Researcher: How does a nanobody grip a surface where oily side chains lie among charged ones and exposed backbone? That is the problem posed by this site on the ribosomal silencing factor RsfS from Synergistales.

The target sequence is: MRTSKSADFSKIVDILSDRHGGKIAVISLAGQSTIADHFVLVTAKSDIHMRTLKDYVTDYLEEQEISYSVEGENSRLWILIDAKDVVVNIFSRKGREFYRLESIWADAPIEYFGGEESEEGADI

The starting nanobody is: QVQLQESGGGLVQAGSSLRLACAATGSISGIILMGWYRQAPGKQRGMVAIIYSDGSTDYADSVKGRFTISRDNAKNTVYLQMNSLKPEDTATYYCHALQLVREDGRLYFANYWGQGTQVTVSS

The predicted pose of the binder on its target:
């Protein structure tokens, strides 16, 4: 039996956290939508940081031989990495506030990682 | 698929009010935001107002304080209350929705537009 590789959203959260992504959240979509199992959200500090986070995530997916595609790669607001079961959404601060993806599925469980933005360099 | 149906346009005198409605039907799960855009002859379509899933709003500078966007979740309908109308507000008004969609295994952003409703403000 051959199974498709699925991205490990916990590893993706670790990658994003290690690279200083802010306001990391995972939305669990089972029972709410069939578009994916998990949506990972992260807020970047700058345009360059958005691309850096994107590159680290796509490097991980390539190392794991997981298929993906990228939407909005040149966007300054929202980059989406579609790894099928897991979708990673990289926002600028303005994009996070503008699109408000947390609100789309009212009953979906959301887990936050890394706590609030405590601004301390010590958390990094 | 999402279908958007506008209503409420018309011909009014400057200073009057109108209320536009946009009913959304079909597969509406995954809609990120809805809004109103307008286009006058010879001009590009421009944003007027946006409403998000959490109820927050954003407006073009030219309509702030005069127009109010709102939503009735029970009816899946978005409204634009247009007060103190000016001749410069004359345009076709289009309802817009942005949806995150998976089709043929691909995830993408879909934009939906209504057919438009004419608002004409005479001096």
């Amino acid at each position: 039996m051959r199974t498709s590789k699925s991205a490990d959203f916990s590893k993706i959260v670790d990658i994003l956290s290690d690279r200083h992504g802010g306001k990391i959240a995972v939305i669990s979509l089972a029972g709410q939508s069939t578009i994916a199992d998990h949506f990972v959200l992260v807020t970047a500090k700058s345009d360059i940081h958005m691309r850096t986070l994107k590159d680290y995530v796509t490097d991980y997916l390539e190392e794991q031989e997981i298929s993906y595609s990228v939407e909005g790669e040149n966007s300054r607001l929202w980059i989406l990495i579609d790894a099928k079961d897991v979708v990673v959404n990289i926002f600028s601060r303005k994009g996070r506030e503008f699109y408000r993806l947390e609100s789309i599925w009212a009953d979906a469980p959301i887990e936050y990682f890394g706590g609030e933005e405590s601004e301390e360099g010590a958390d990094i | 698929q999402v279908q958007l149906q506008e209503s409420g346009g018309g011909l009014v005198q400057a200073g009057s009010s109108l209320r536009l409605a946009c009913a959304a039907t079909g597969s509406i799960s995954g809609i990120i935001l809805m809004g109103w855009y307008r286009q006058a002859p010879g001009k590009q379509r421009g944003m007027v107002a946006i409403i998000y899933s959490d109820g927050s709003t954003d407006y073009a500078d030219s309509v702030k304080g005069r127009f109010t966007i709102s939503r009735d979740n029970a009816k899946n309908t978005v409204y634009l209350q247009m007060n103190s109308l000016k001749p410069e507000d004359t345009a076709t008004y289009y309802c817009h929705a942005l949806q995150l969609v998976r089709e043929d295994g691909r995830l993408y952003f879909a934009n939906y537009w209504g057919q438009g409703t004419q608002v004409t403000v005479s001096s």

Modeller: It has to bury the oily parts without stranding polar groups. Every structure and outcome here is computed, not measured. Numbering runs sequentially along each chain, not by an antibody scheme. Each step makes swaps in the parent sequence, the best binder so far.

Researcher: Help me understand how p.Leu98Arg with p.Arg102Tyr, both in CDR3, affects recognition.

Modeller: Predicted recognition suffers badly. In the parent, binder Leu98 rests against target Tyr99, while binder Arg102 forms a salt bridge with target Asp82 and a hydrogen bond to the target's Ile35 backbone. The swaps add charge at a hydrophobic contact and remove it from an ion pair. Either could hurt, and the variant has no reliable pose to inspect.

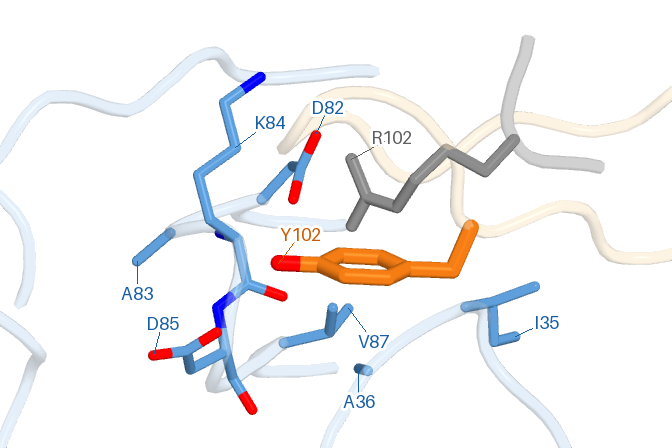
The p.Arg102Tyr swap near target Ile35, Asp82 and Lys84, overlaid on the parent's pose, with the old side chain gray, the new orange and target residues blue. Dashes in these pictures mark polar contacts in a single prediction; some don't hold up in repeat predictions, and the text doesn't count them.

Researcher: True or false: with p.Gly105Asn and p.Leu107Tyr in CDR3, the binder is expected to bind less well than the parent sequence.

Modeller: True, far less well. The backbones of binder Gly105 and Leu107 hydrogen-bond to target Lys84 and Asp82 respectively, and the leucine nestles among target Ile35, Leu80, Asp82 and Val87. Tyrosine may be too bulky there, but the variant's placement is uncertain and neither swap is isolated.

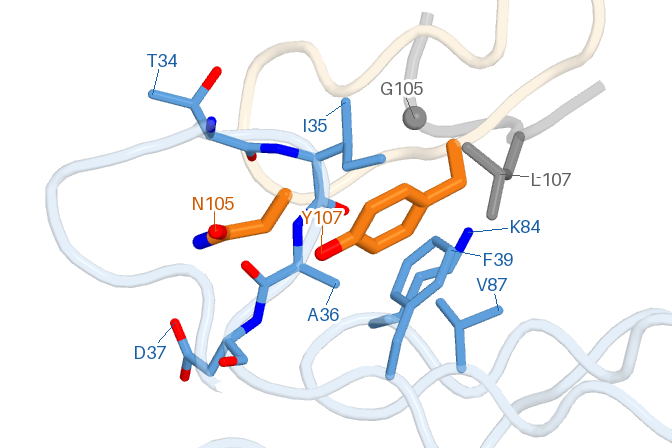
The p.Leu107Tyr and p.Gly105Asn swaps near target Ile35, Lys84 and Val87, overlaid on the parent's pose.

Researcher: Assume p.Tyr52Phe in CDR2 and p.Leu100Phe in CDR3 are introduced. Is binding predicted to drop?

Modeller: Yes, steeply. Binder Tyr52 lies against target Phe98 and Arg100, and binder Leu100 against target Ile35 and Phe39. One swap removes a hydroxyl, and the other replaces a branched chain with a larger, flat ring. No dependable complex emerges to show which matters.

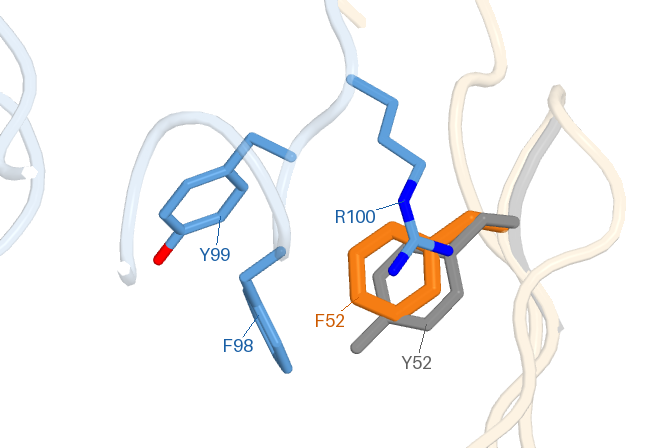
The p.Tyr52Phe swap near target Phe98, Tyr99 and Arg100, overlaid on the parent's pose.

Researcher: Does p.Tyr52Trp alone impair predicted binding?

Modeller: Yes, severely, and the pose becomes uncertain. Tryptophan is still aromatic, so I infer that the spot beside target Phe98 and Arg100 needs more than just a ring, perhaps tyrosine's size or its hydroxyl.

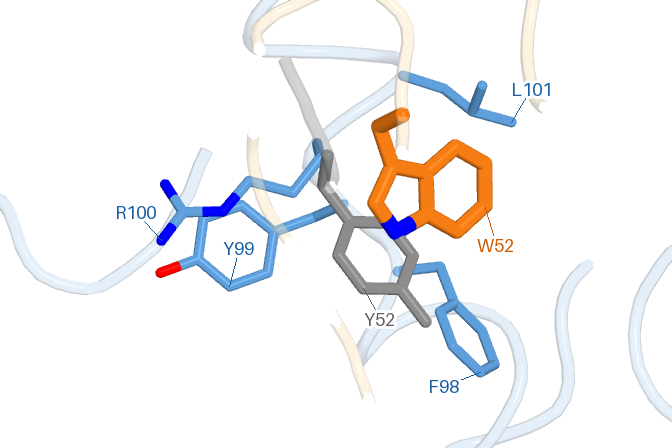
The p.Tyr52Trp swap with target Phe98, Tyr99, Arg100 and Leu101.

Researcher: Do p.Tyr52Leu and p.Phe109Tyr bring about stronger predicted binding than the parent's?

Modeller: No, it weakens greatly. Binder position 52 loses its ring, while CDR3 Phe109, which leans on target Trp78 and Leu80, gains a hydroxyl. The variant cannot be placed with confidence. The earlier losses make position 52 my suspect, but this pair cannot prove it.

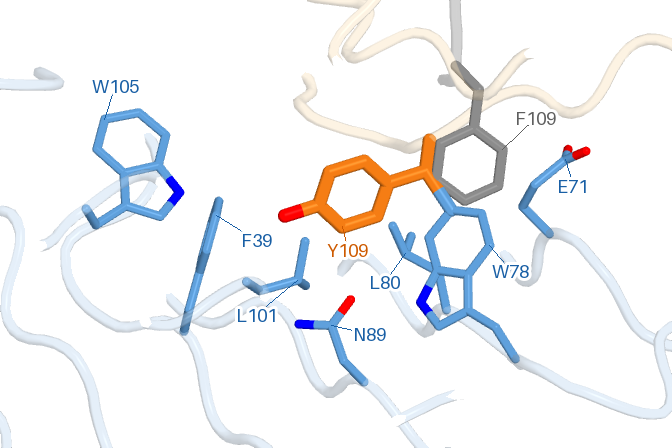
The p.Phe109Tyr swap with target Glu71, Trp78 and Leu80.

Researcher: Is the binder predicted to bind better with p.Asp54Thr and p.Ser56His in CDR2?

Modeller: No, about the same. Binder Asp54 only grazes target Ser103, and threonine grazes both that residue and Ile104. Histidine gives up binder Ser56's hydrogen bond to target Arg100, and binder Tyr52 also loses touch with that arginine. Those contacts seem dispensable here, and the parent stays.

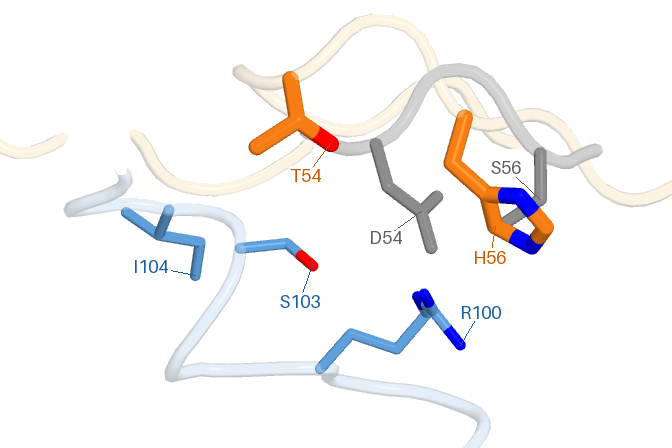
The p.Asp54Thr and p.Ser56His swaps with target Arg100, Ser103 and Ile104.

Researcher: What does p.Asp54Leu do to recognition?

Modeller: Predicted recognition looks essentially the same. In place of aspartate's glancing touch on target Ser103, leucine settles against target Ile104, Trp105 and Ala106. That looks like a good hydrophobic match, so the contacts don't explain the lack of gain.

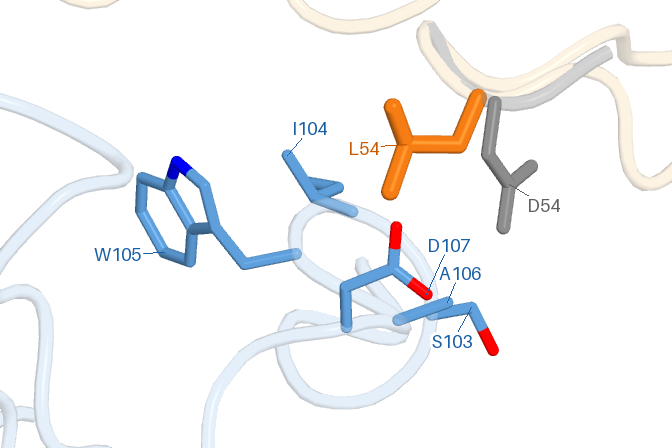
The p.Asp54Leu swap near target Ile104, Trp105 and Ala106, with the old binder overlaid on the new pose.

Researcher: True or false: p.Gly105Arg lowers predicted binding.

Modeller: False; it holds level. The backbone hydrogen bond to target Lys84 survives, although the arginine puts a like charge near that lysine. A main-chain contact can evidently tolerate a large side chain here, which makes p.Leu107Tyr the likelier culprit in the earlier pair.

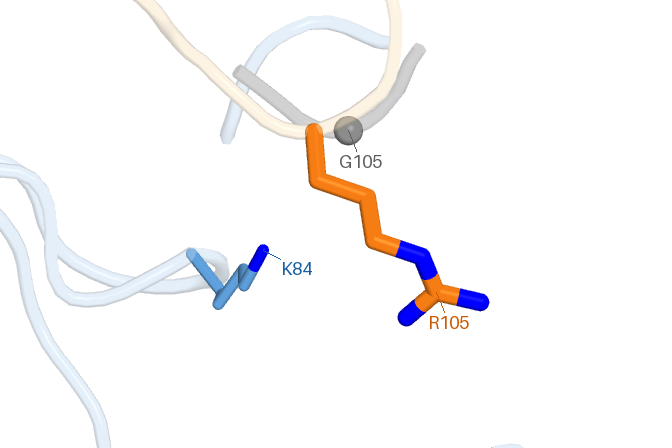
The p.Gly105Arg swap with target Lys84.

Researcher: Assume p.Arg102Tyr is introduced by itself. Is binding predicted to drop?

Modeller: Yes, clearly, and the pose is unreliable. Tyrosine cannot reproduce the salt bridge to target Asp82 and may also forfeit the bond to the target's Ile35 backbone. These seem to outweigh any repulsion between the arginine and nearby target Lys84. The fall is larger when p.Leu98Arg accompanies it, suggesting that swap does its own harm.

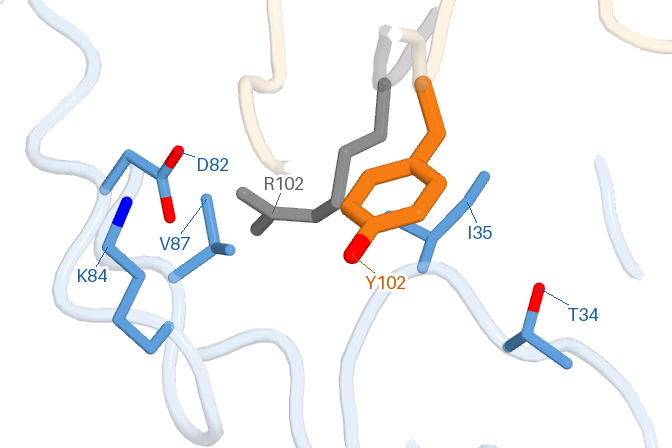
The p.Arg102Tyr swap with target Ile35, Asp82 and Lys84.

Researcher: Do p.Ser29Tyr in CDR1 and p.Ser56Trp impair predicted binding?

Modeller: No, it is left intact. Binder position 29 has no lasting target contact with either residue. At binder position 56, tryptophan lies against target Arg100 instead of hydrogen-bonding to it. Aromatic rings suit arginine, but the exchange brings no net gain.

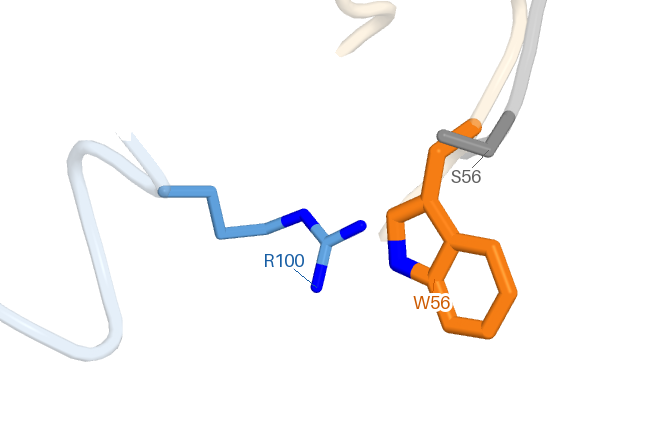
The p.Ser56Trp swap near target Arg100, with the old binder overlaid on the new pose.

Researcher: Do p.Ser29Gly and p.Leu107Gly bring about stronger predicted binding?

Modeller: No, it weakens drastically, with no trustworthy pose. Glycine at binder position 107 removes the side chain that sits among target Ile35, Leu80 and Val87, and may loosen the backbone bonded to target Asp82. Since binder Ser29 is out of contact, I suspect the missing leucine, though glycine could also unsettle CDR1.

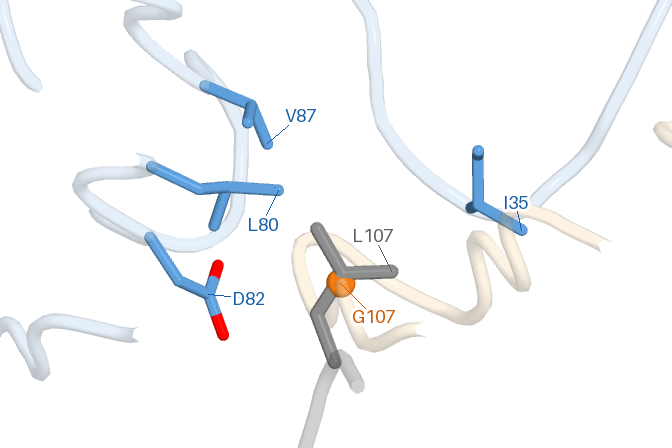
The p.Leu107Gly swap near target Ile35, Leu80, Asp82 and Val87, overlaid on the parent's pose.

Researcher: Is the binder predicted to bind better with p.Asp58Tyr in CDR2?

Modeller: Yes, much better, and this becomes the parent sequence. Binder Asp58 has no stable target contact, and tyrosine merely brushes target Arg100. Removing a charge may make this edge easier to bury, but so light a contact doesn't explain so large a gain.

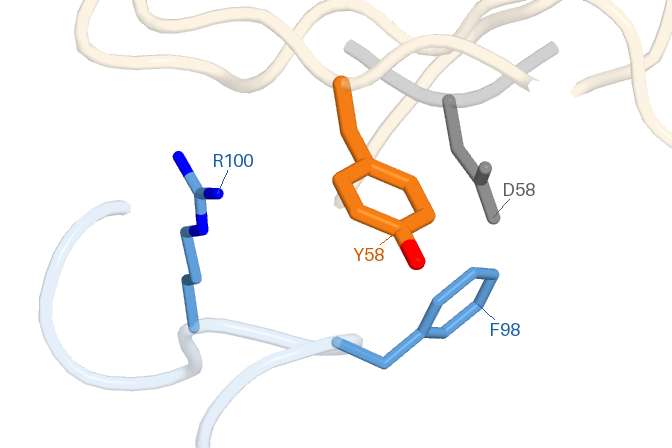
The p.Asp58Tyr swap with target Phe98 and Arg100.

Researcher: How does p.Phe109Tyr alone affect recognition by this new parent?

Modeller: Predicted recognition improves, so the swap is carried forward. The ring stays against target Trp78 and Leu80, now also meets target Glu71, and gains a hydrogen bond to the target's Trp78 backbone. Binder Leu107 picks up target Phe39, while binder Ile32 loses target Trp78. The hydroxyl probably adds a polar anchor without sacrificing packing. This also points to p.Tyr52Leu in the earlier pairing, although the parent differs.

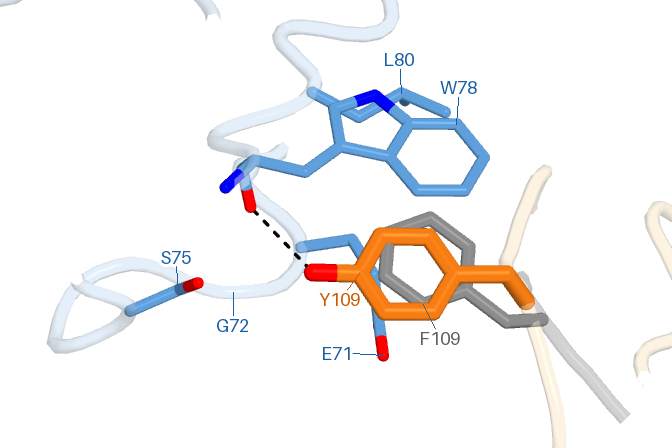
The p.Phe109Tyr swap with target Glu71, Trp78 and Leu80.

Researcher: True or false: with p.Asp54Glu and p.Ser56Asn, predicted binding falls below the parent's.

Modeller: False; it rises, and both swaps are kept. In this parent, binder Asp54 rests on target Ser103. The longer glutamate reaches target Trp105 and hydrogen-bonds to the target's Ala106 backbone, despite the like charge of target Asp107 nearby. Binder position 56 trades its bond to target Arg100 for one to the target's Ser103 backbone.

The neighbours shift too. Binder Ile50 and Tyr52 leave target Phe98, costing Tyr52 a hydrogen bond to that residue's backbone. Tyr52 now lies on target Ser103 and Ile104, and binder Tyr58 settles against target Arg100. CDR2 appears better seated, but neither swap can take the credit alone.

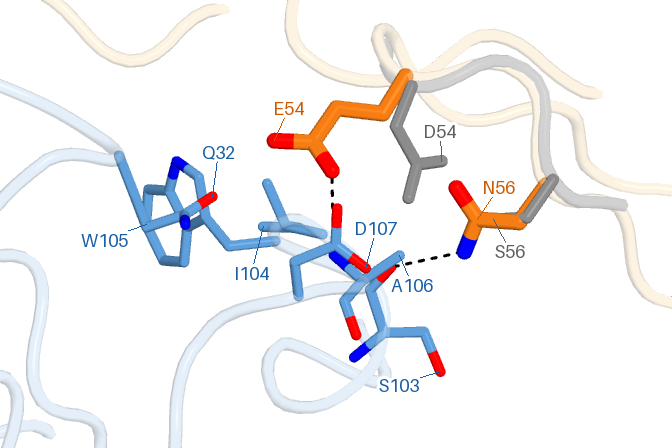
The p.Asp54Glu and p.Ser56Asn swaps near target Ser103, Trp105, Ala106 and Asp107, with the old binder overlaid on the new pose.

Researcher: Assume p.Asn111Leu is introduced in CDR3. Is binding predicted to drop?

Modeller: Yes, so the parent stays. Binder Asn111 both touches and hydrogen-bonds to target Tyr99, whereas leucine only touches it. Binder His96 also loses target Phe98, and binder Tyr108 loses target Glu71. The amide's hydrogen bond may help hold the loop in position.

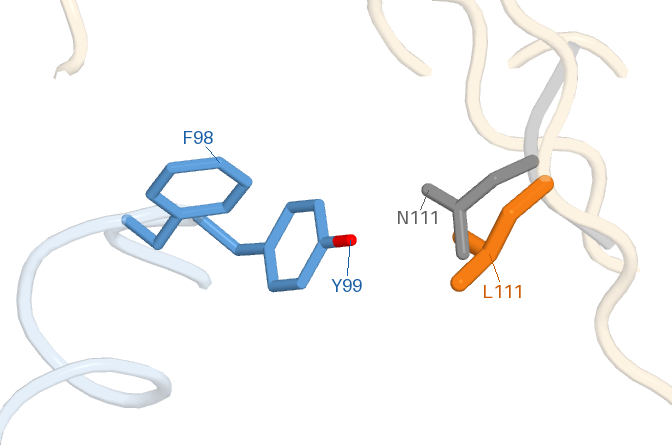
The p.Asn111Leu swap with target Phe98 and Tyr99.

Researcher: Which design comes out best overall?

Modeller: The one carrying p.Asp54Glu, p.Ser56Asn, p.Asp58Tyr and p.Phe109Tyr. It is predicted to bind far better than the start, with a confidently modelled interface.

Its sequence is: QVQLQESGGGLVQAGSSLRLACAATGSISGIILMGWYRQAPGKQRGMVAIIYSEGNTYYADSVKGRFTISRDNAKNTVYLQMNSLKPEDTATYYCHALQLVREDGRLYYANYWGQGTQVTVSS

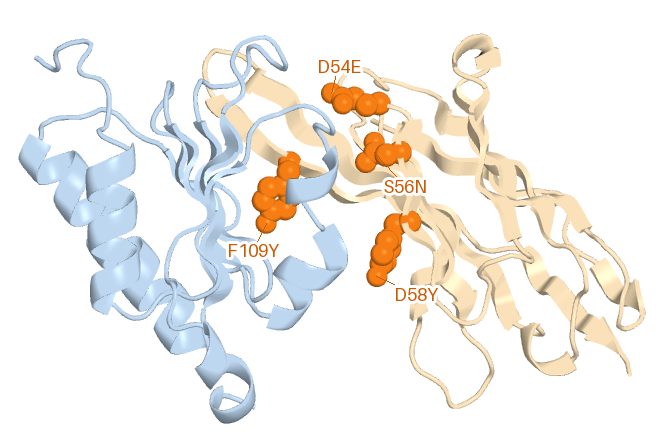
The whole final complex, with the target pale blue, the binder pale orange and side chains that differ from the start as orange spheres.

Researcher: What does this target want from a binder?

Modeller: The predictions favor a CDR3 that combines snug packing with well-placed polar groups. That means Arg102 for target Asp82, Tyr109 for the strand carrying target Trp78, and Asn111 for target Tyr99. They also favor keeping binder leucines 98, 100 and 107 against the hydrophobic surface, though those are changed only in paired swaps.

In CDR2, they favor tyrosines at 52 and 58, with Glu54 and Asn56 together bonding to exposed target backbone. Binder positions 29 and 105 can accept larger side chains, with no sign of benefit.

The predictions argue against replacing binder Tyr52, breaking the Arg102 salt bridge, greatly resizing Leu107, or giving up Asn111's hydrogen bond for a purely oily contact.